The starting design was a 115-residue nanobody that sat against an archaeal MPN domain-containing protein, covering a helix and the neighbouring strands and loop. All structures and binding outcomes here were computed rather than measured.

Target sequence: MSRRKVWGIEREVLEMINQASRRTHPLEFVAAMRAEEGVIYELVLLPGSISSEGSATFPSFNLPIDLSIVGSVHSHPGPSNEPSEADLHLFSSYGSTHIITCVPYDMSSWRCYDRQGRPVELQVV

Starting nanobody: QLQLVESGGGLVQAGGSMRLSCAASRNVAFLTTGWHRQAPGKQRELVAKIYLLFTDYADSVKGRFTISRDNTKNTVYLQMNSLKVEDTAVYYCAALVDPSGKEYWGQGTQVTVSS

Modelled complex:
Amino acid sequence: MSRRKVWGIEREVLEMINQASRRTHPLEFVAAMRAEEGVIYELVLLPGSISSEGSATFPSFNLPIDLSIVGSVHSHPGPSNEPSEADLHLFSSYGSTHIITCVPYDMSSWRCYDRQGRPVELQVV
Amino acid sequence: QLQLVESGGGLVQAGGSMRLSCAASRNVAFLTTGWHRQAPGKQRELVAKIYLLFTDYADSVKGRFTISRDNTKNTVYLQMNSLKVEDTAVYYCAALVDPSGKEYWGQGTQVTVSS
């Protein structure tokens, strides 16, 4: 388990999430998130990050190799950022920190979740 | 800081092919990244751009040029086929951070197409 707790996210990363989500709508967008010193600062585009017919598979084998990857972000093409059963399975299996955004993909559209799917607060820096 | 380094330019006969590479110092998949060119006495023009999996091309190069990106190497490529003398220019790699509008540019690489 990572000893660095994620506490923050750069505003630029949230802007990138929103832009990518809007550009891919109505397709589901997924990416990995990289953090340093507890702050999410980078998105990593993975194979299958944009799915035409369903959720992308988040490849678990990448997380053990890259210790800076702290979790995932994905978009819902509808108005809810609440996790699905599939999302909860992903959260419990990969990383400590997960973000869901939803329509209309703005600075009030996202929520962060821990491994158990419980909402957590991140400071925007 | 983002640094962009082009390679692959040179002299080629009309009808030939050439691939340009732009090595980035970090991940550029989430930036609009692409190629611009400037022929002698002409204004710089966009050639091709890529953002995530979306691409766009100038009309003059559609069907002949292909932009792509290798995310494992942080490298953007421009494959140029069926080259014409009119493609002769200095080609620049550029990345744009939207919404801040900050631009990063490479030094440029000369492409010369001889008849």

Residues are numbered sequentially along each chain, not by an antibody scheme. In CDR1, Phe30 lay in a hydrophobic patch formed by target Met16, Ala20, Phe29, Leu43, Val44 and Leu45. Nearby, Ala29 touched target Leu45, while Asn27 rested against target Glu42 and hydrogen-bonded to the Leu43 backbone.

In CDR2, Tyr51, Leu52 and Phe54 lined the target helix around Gln19, Ala20, Arg23 and Thr24, and Leu53 reached target Ile50. From CDR3, Pro99 leaned on target Glu15.

## Candidate 1: Phe54→Gln

Our model suggested that Phe54→Gln greatly hindered recognition of the target. The phenyl ring had lain against target Arg23 and Thr24, and the variant could not be placed reliably. A flexible amide may be a poor substitute for that flat surface. The starting design remained the incumbent.

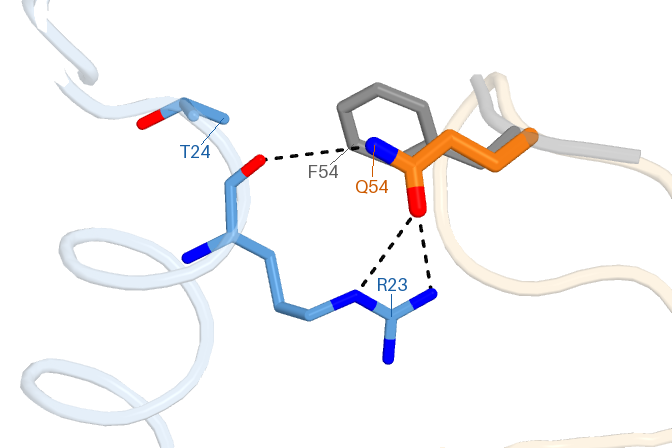
Phe54→Gln beside target Arg23 and Thr24, with the old side chain gray, the new one orange and target residues blue. Throughout, dashed lines are the polar contacts of just the one model drawn; some don't hold up in repeat predictions, and the text doesn't count them.

## Candidate 2: Asp98→Lys

Bearing Asp98→Lys, the nanobody was predicted to bind far less strongly than the incumbent. This CDR3 aspartate had only grazed target Gln19, and the variant had no dependable pose. So slight a contact does not explain the loss, though the charge reversal may have mattered.

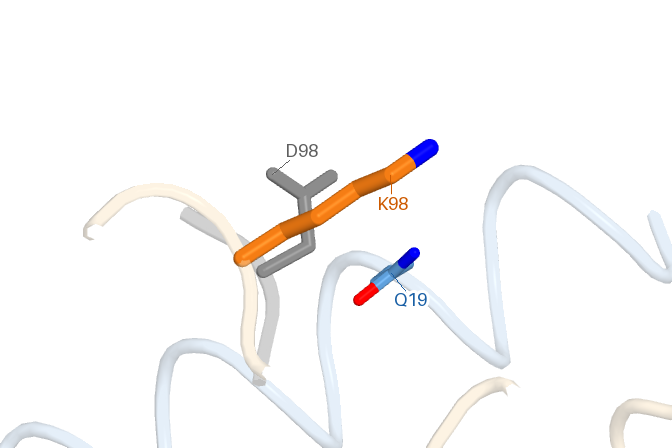
Asp98→Lys near target Gln19, with the variant laid onto the earlier design's pose.

## Candidate 3: Asn27→Leu

With Asn27→Leu applied, computed binding was sharply reduced. Asparagine had touched target Glu42 and hydrogen-bonded to the strand backbone at Leu43. Leucine is similar in size, but its side chain cannot make that bond, which may be why no convincing complex emerged.

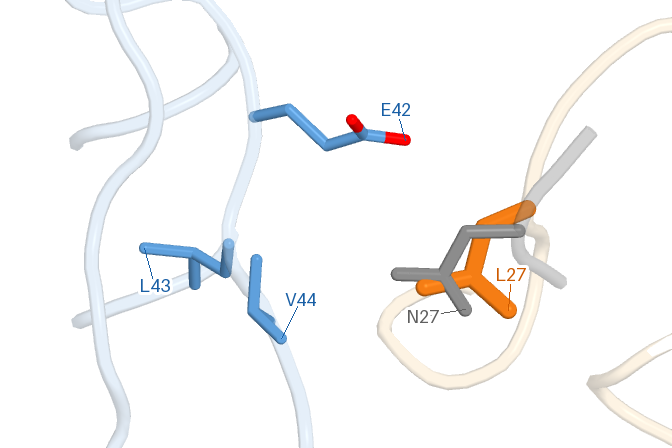
Asn27→Leu alongside target Glu42, Leu43 and Val44.

## Candidate 4: Phe30→Ile

The Phe30→Ile variant was expected to bind much worse. The ring had spanned the hydrophobic patch from target Met16 to Leu45, whereas the variant's placement was uncertain. Isoleucine is also nonpolar, so size and shape seemed to matter here.

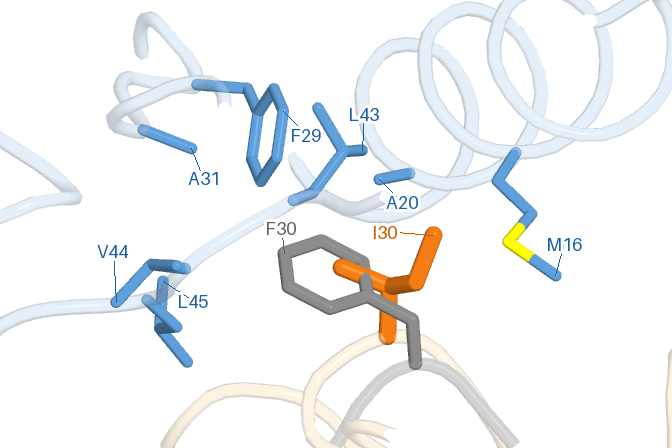
Phe30→Ile among target Met16, Ala20, Phe29, Ala31, Leu43, Val44 and Leu45.

## Candidate 5: Tyr51→Phe

When Tyr51→Phe was made, predicted binding was poorer. Tyrosine had rested on target Gln19 and Arg23 and hydrogen-bonded to the Ala20 backbone. No reliable pose was found for the variant, but the edit removed only the hydroxyl, suggesting that the polar group was useful.

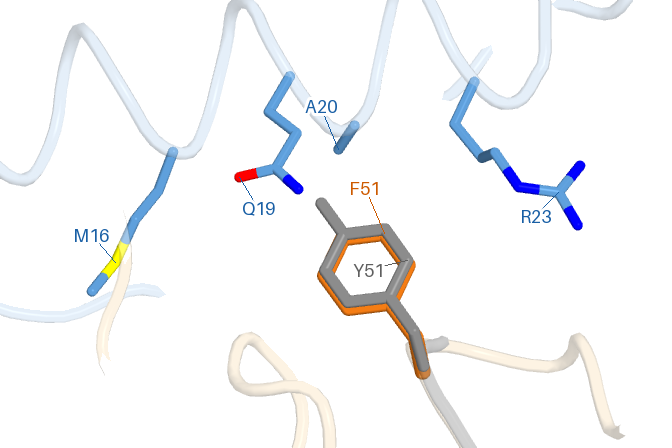
Tyr51→Phe next to target Met16, Gln19, Ala20 and Arg23.

## Candidate 6: Asp98→Glu

Our model suggested that Asp98→Glu enhanced recognition of the target. Where aspartate had scarcely reached target Gln19, glutamate formed a hydrogen bond to it. The extra methylene plausibly supplied the reach while preserving the charge. This candidate became the incumbent.

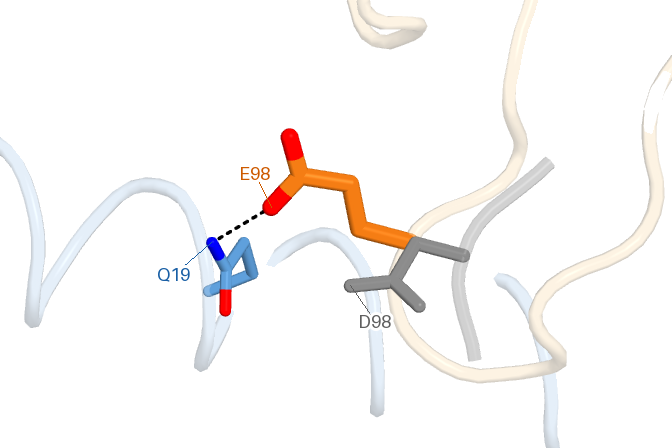
Asp98→Glu beside target Gln19.

## Candidate 7: Phe54→Glu

Bearing Phe54→Glu, the nanobody was predicted to bind less strongly than the new incumbent. The ring's packing against target Arg23, Thr24 and Ile50 gave way to a salt bridge with Arg23. Pairing the charges apparently did not repay the lost surface contact.

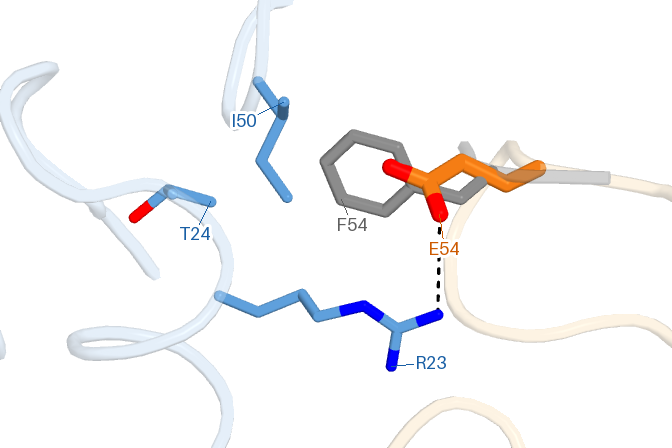
Phe54→Glu with target Arg23, Thr24 and Ile50.

## Candidate 8: Tyr51→Trp

With Tyr51→Trp applied, modelled binding fell steeply. Tyrosine had fitted against target Gln19 and Arg23 while bonding to the Ala20 backbone. The larger indole may have been unable to match that geometry, although the variant gave no trustworthy pose to confirm this.

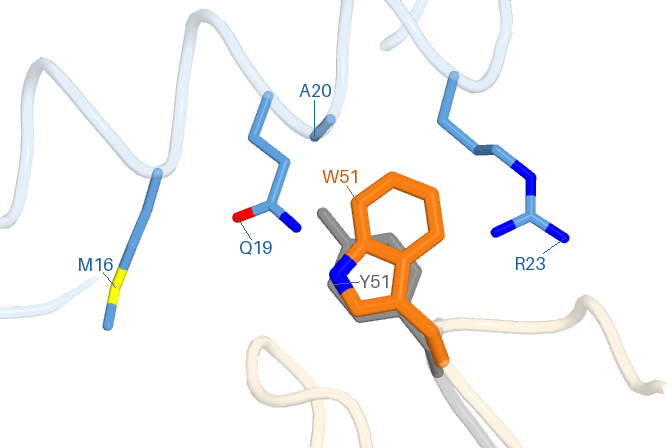
Tyr51→Trp near target Met16, Gln19, Ala20 and Arg23.

## Candidate 9: Phe30→Tyr

The Phe30→Tyr variant was predicted to bind far worse. Phenylalanine had been surrounded by target Ala20, Phe29, Leu43, Val44 and Leu45, and the variant could not be positioned with confidence. Burying a hydroxyl among nonpolar side chains probably cost hydration without offering a bonding partner.

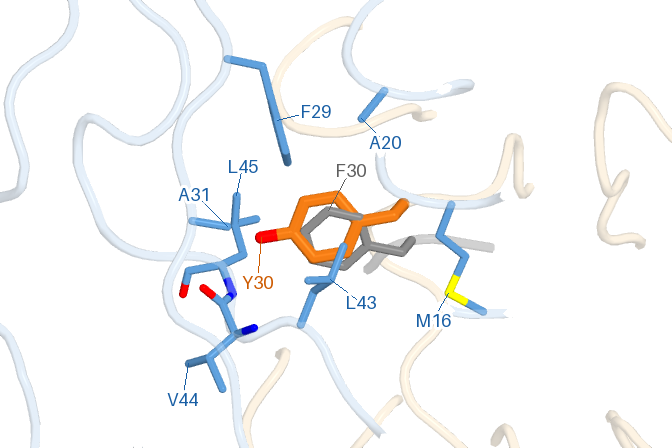
Phe30→Tyr at the target patch that includes Ala20, Phe29, Leu43 and Leu45.

## Candidate 10: Phe54→Leu

When Phe54→Leu was made, binding was expected to be much poorer. The ring had met target Arg23, Thor24 and Ile50, while leucine's contacts could not be established. An aromatic face can lie along an arginine side chain, which a branched aliphatic group may imitate poorly.

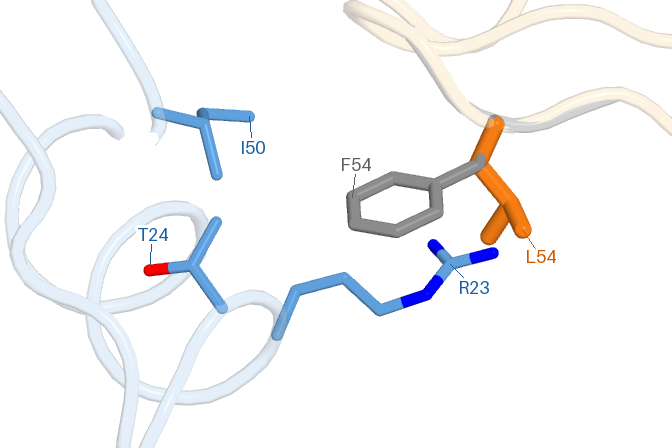
Phe54→Leu near target Arg23, Thr24 and Ile50, with the variant laid onto the earlier design's pose.

## Candidate 11: Phe30→Ile

Our model suggested that Phe30→Ile, now alongside Glu98, severely hindered recognition. Isoleucine touched target Met16, Ala20, Phe29 and Leu43 but lacked the ring's contacts with Val44 and Leu45. Binder Asn27 also lost its bond to the target Leu43 backbone, so the smaller residue may have loosened CDR1 along the strand.

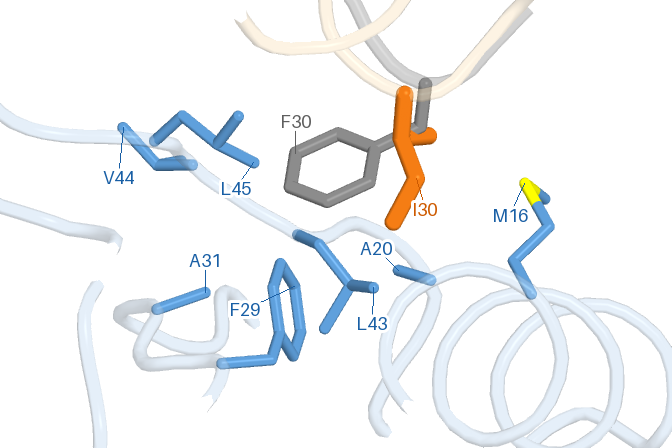
Phe30→Ile amid target residues including Met16, Phe29, Leu43, Val44 and Leu45.

## Candidate 12: Val97→Asn

Bearing Val97→Asn, the nanobody was predicted to bind more strongly. This CDR3 valine had simply rested against target Glu12, whereas asparagine hydrogen-bonded to it. An amide probably suited the acidic neighbour better than methyl groups did. Binder Pro99 also gained contact with target Gln19. The incumbent now carried Val97→Asn/Asp98→Glu.

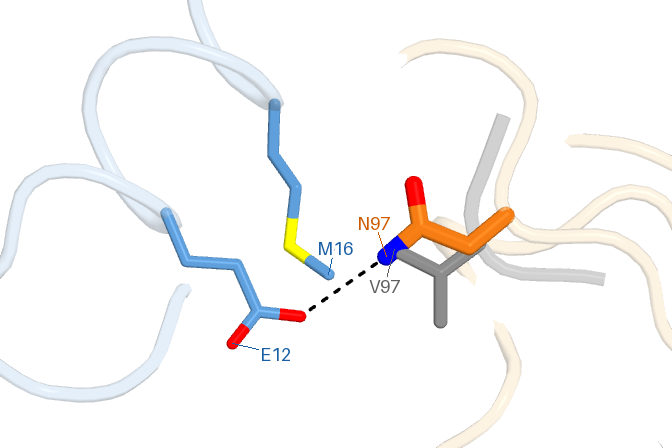
Val97→Asn beside target Glu12 and Met16.

## Candidate 13: Phe30→Val

With Phe30→Val applied, computed binding was greatly reduced. In the incumbent, the ring touched target Met16, Ala20, Phe29, Leu43 and Leu45. Valine was probably too short to span this patch, and the variant's pose remained unresolved.

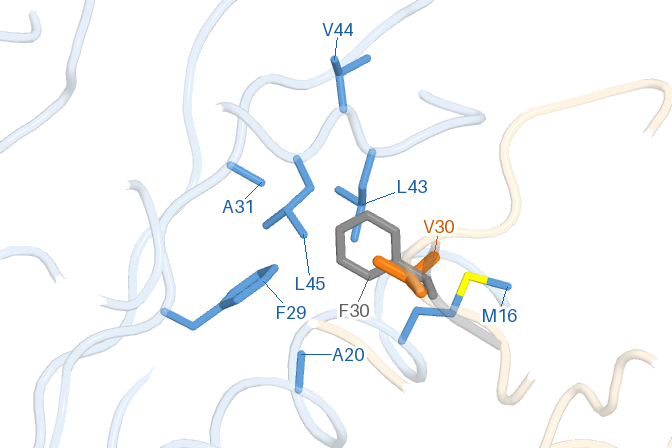
Phe30→Val among target residues including Met16, Ala20, Phe29, Leu43 and Leu45.

## Candidate 14: Phe54→Leu

The Phe54→Leu variant, this time carrying Asn97, was expected to bind far worse than the incumbent. Leucine only brushed target Arg23, where the ring had covered Arg23, Thr24 and Ile50. Binder Glu98 gained a salt bridge to target Arg23, but this apparently could not offset the missing packing.

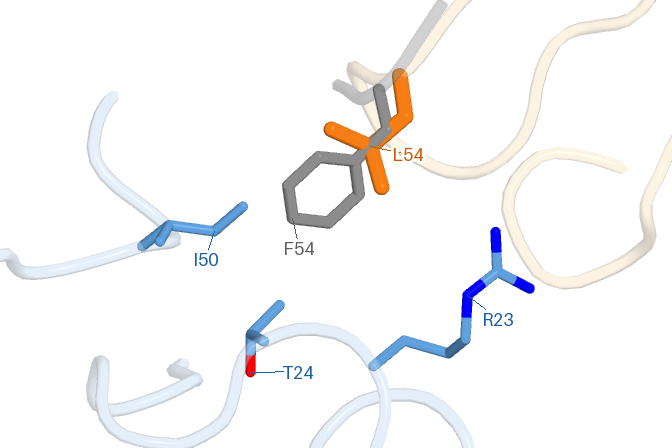
Phe54→Leu beside target Arg23, Thr24 and Ile50.

## Candidate 15: Pro99→Tyr

When Pro99→Tyr was made, predicted binding was better. Proline had touched target Glu15 and Gln19. Tyrosine kept these contacts and extended to Asn18 and Arg22 on the target helix and Asp106 and Met107 in a loop, a broader footprint that likely explains the gain.

Elsewhere, binder Arg26 gained a salt bridge to target Glu10, Asn27 met target Glu42, and Phe30 exchanged target Ala20 for Ala31. Binder Leu52 and Phe54 lost touch with target Ala20 and Thr24, respectively. The edit joined the incumbent.

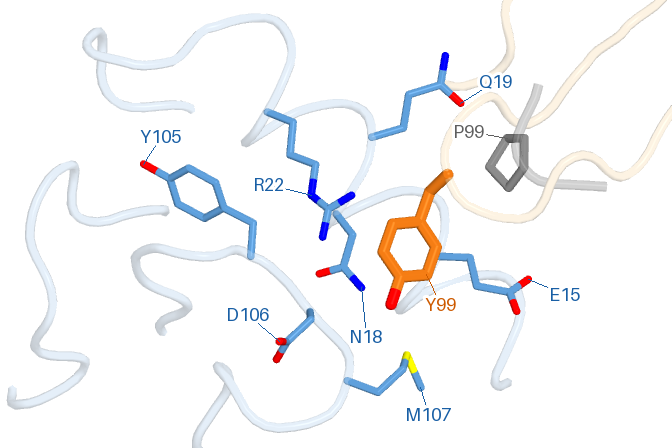
Pro99→Tyr with target Glu15, Asn18, Gln19, Arg22, Tyr105, Asp106 and Met107.

## Candidate 16: Phe30→Val

Our model suggested that Phe30→Val, with Tyr99 present, strongly hindered recognition. Valine picked up target Ala20 but lost the ring's contacts with Ala31, Leu43 and Val44. Hydrogen bonds from binder Asn27, Thr32 and Tyr51 to target Leu43, Gln19 and Ala20, respectively, also disappeared. New polar links, from binder Thr32 and Glu98 to target Arg23 and from the Tyr99 backbone to target Gln19, seemed unable to compensate for an underfilled patch.

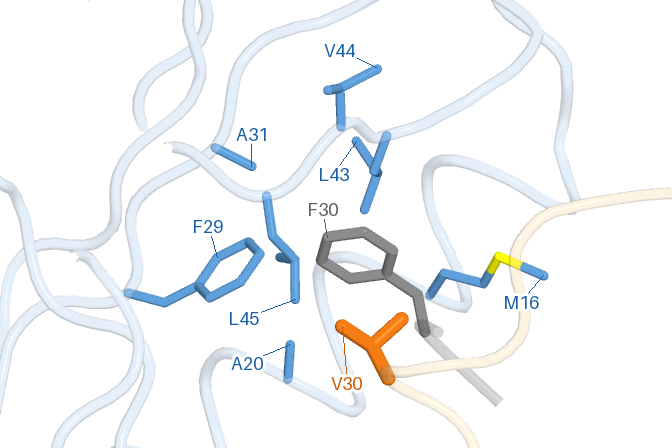
Phe30→Val near target residues including Ala20, Ala31, Leu43 and Val44.

## Candidate 17: Glu98→His

Bearing Glu98→His, the nanobody was predicted to bind much less strongly. Glutamate had lain against target Gln19 and bonded to it through its own backbone, while histidine hardly made contact. Binder Arg26 lost its salt bridge, and the packing of Asn27, Phe30, Leu52 and Phe54 reversed the shifts seen with Pro99→Tyr. As with aspartate and lysine, the residue may have lacked glutamate's combination of reach and negative charge.

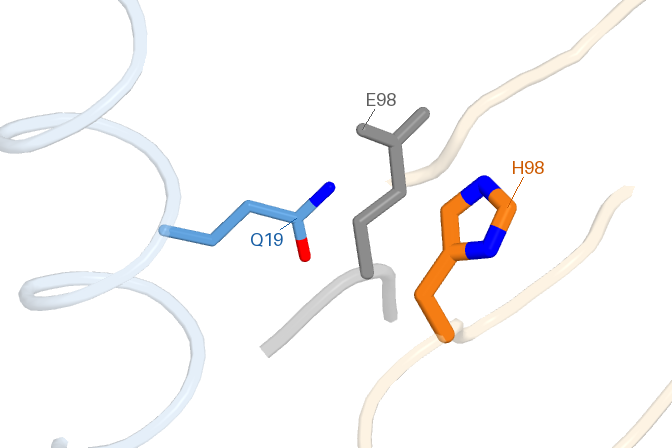
Glu98→His next to target Gln19.

## Candidate 18: Tyr51→His

With Tyr51→His applied, modelled binding was enhanced. Histidine gave up tyrosine's bond to the target Ala20 backbone, but hydrogen-bonded to Gln19 and Arg23 while still lying against them. A compact polar ring seemed to suit this site, consistent with the setbacks for phenylalanine and tryptophan.

Binder Leu52 regained target Ala20, and Asn97 went from touching target Glu15 to hydrogen-bonding with it. Binder Tyr99 and Ser100 lost contact with target Gln19 and Glu15, respectively. This candidate became the incumbent.

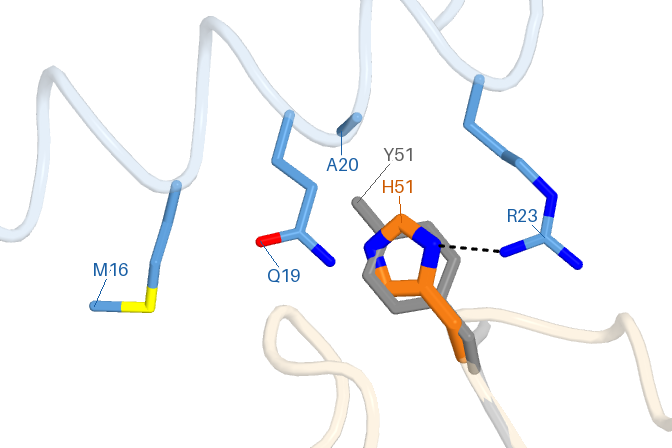
Tyr51→His beside target Met16, Gln19, Ala20 and Arg23.

## Candidate 19: Arg26→Lys

The Arg26→Lys variant was predicted to bind about equally well. This CDR1 arginine had formed a salt bridge with target Glu10 and a hydrogen bond to the Tyr41 backbone. Lysine paired with target Glu12 instead, and binder Asn27 gained a hydrogen bond to target Glu42. The exchanges appeared to balance, and the incumbent kept arginine.

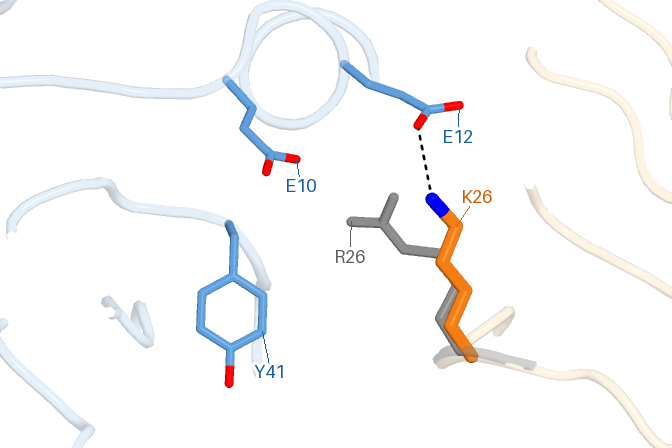
Arg26→Lys with target Glu10, Glu12 and Tyr41.

## The resulting design and the target's preferences

Candidate 18, carrying Tyr51→His/Val97→Asn/Asp98→Glu/Pro99→Tyr, ranked best overall. It was predicted to bind far better than the starting design, and its interface was modelled with confidence.

Final nanobody: QLQLVESGGGLVQAGGSMRLSCAASRNVAFLTTGWHRQAPGKQRELVAKIHLLFTDYADSVKGRFTISRDNTKNTVYLQMNSLKVEDTAVYYCAALNEYSGKEYWGQGTQVTVSS

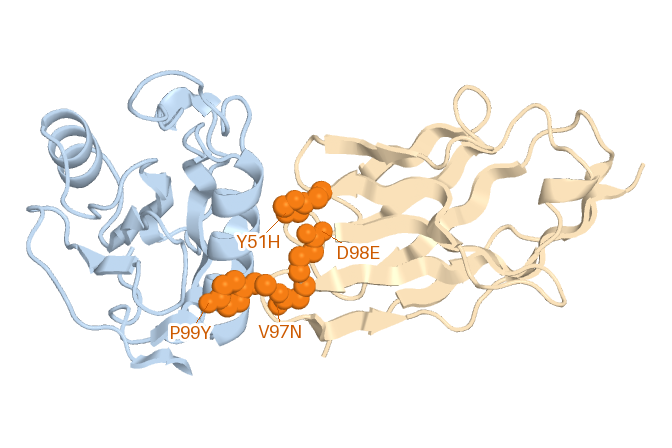
The whole final complex, with the target pale blue, the binder pale orange and side chains that differ from the start as orange spheres.

The predictions favored a binder anchored by phenylalanine at positions 30 and 54, the first in the hydrophobic patch around target Met16, Phe29 and Leu43, the second against target Arg23 and Ile50. They also favored asparagine at 27, bonded to the target strand, and tyrosine at 99, reaching from the target helix to a hydrogen bond with the Met107 backbone.

Along the polar face of the helix, the preferred residues were histidine at 51 for target Gln19 and Arg23, asparagine at 97 for target Glu12 or Glu15, and glutamate at 98 against target Gln19. Position 26 accepted either arginine or lysine beside the target's acidic residues.

The predictions argued against smaller aliphatic residues or an added hydroxyl at 30, leucine at 27, phenylalanine or tryptophan at 51, and lysine or histidine at 98. They also disfavored giving up the ring at 54, even in exchange for a salt bridge.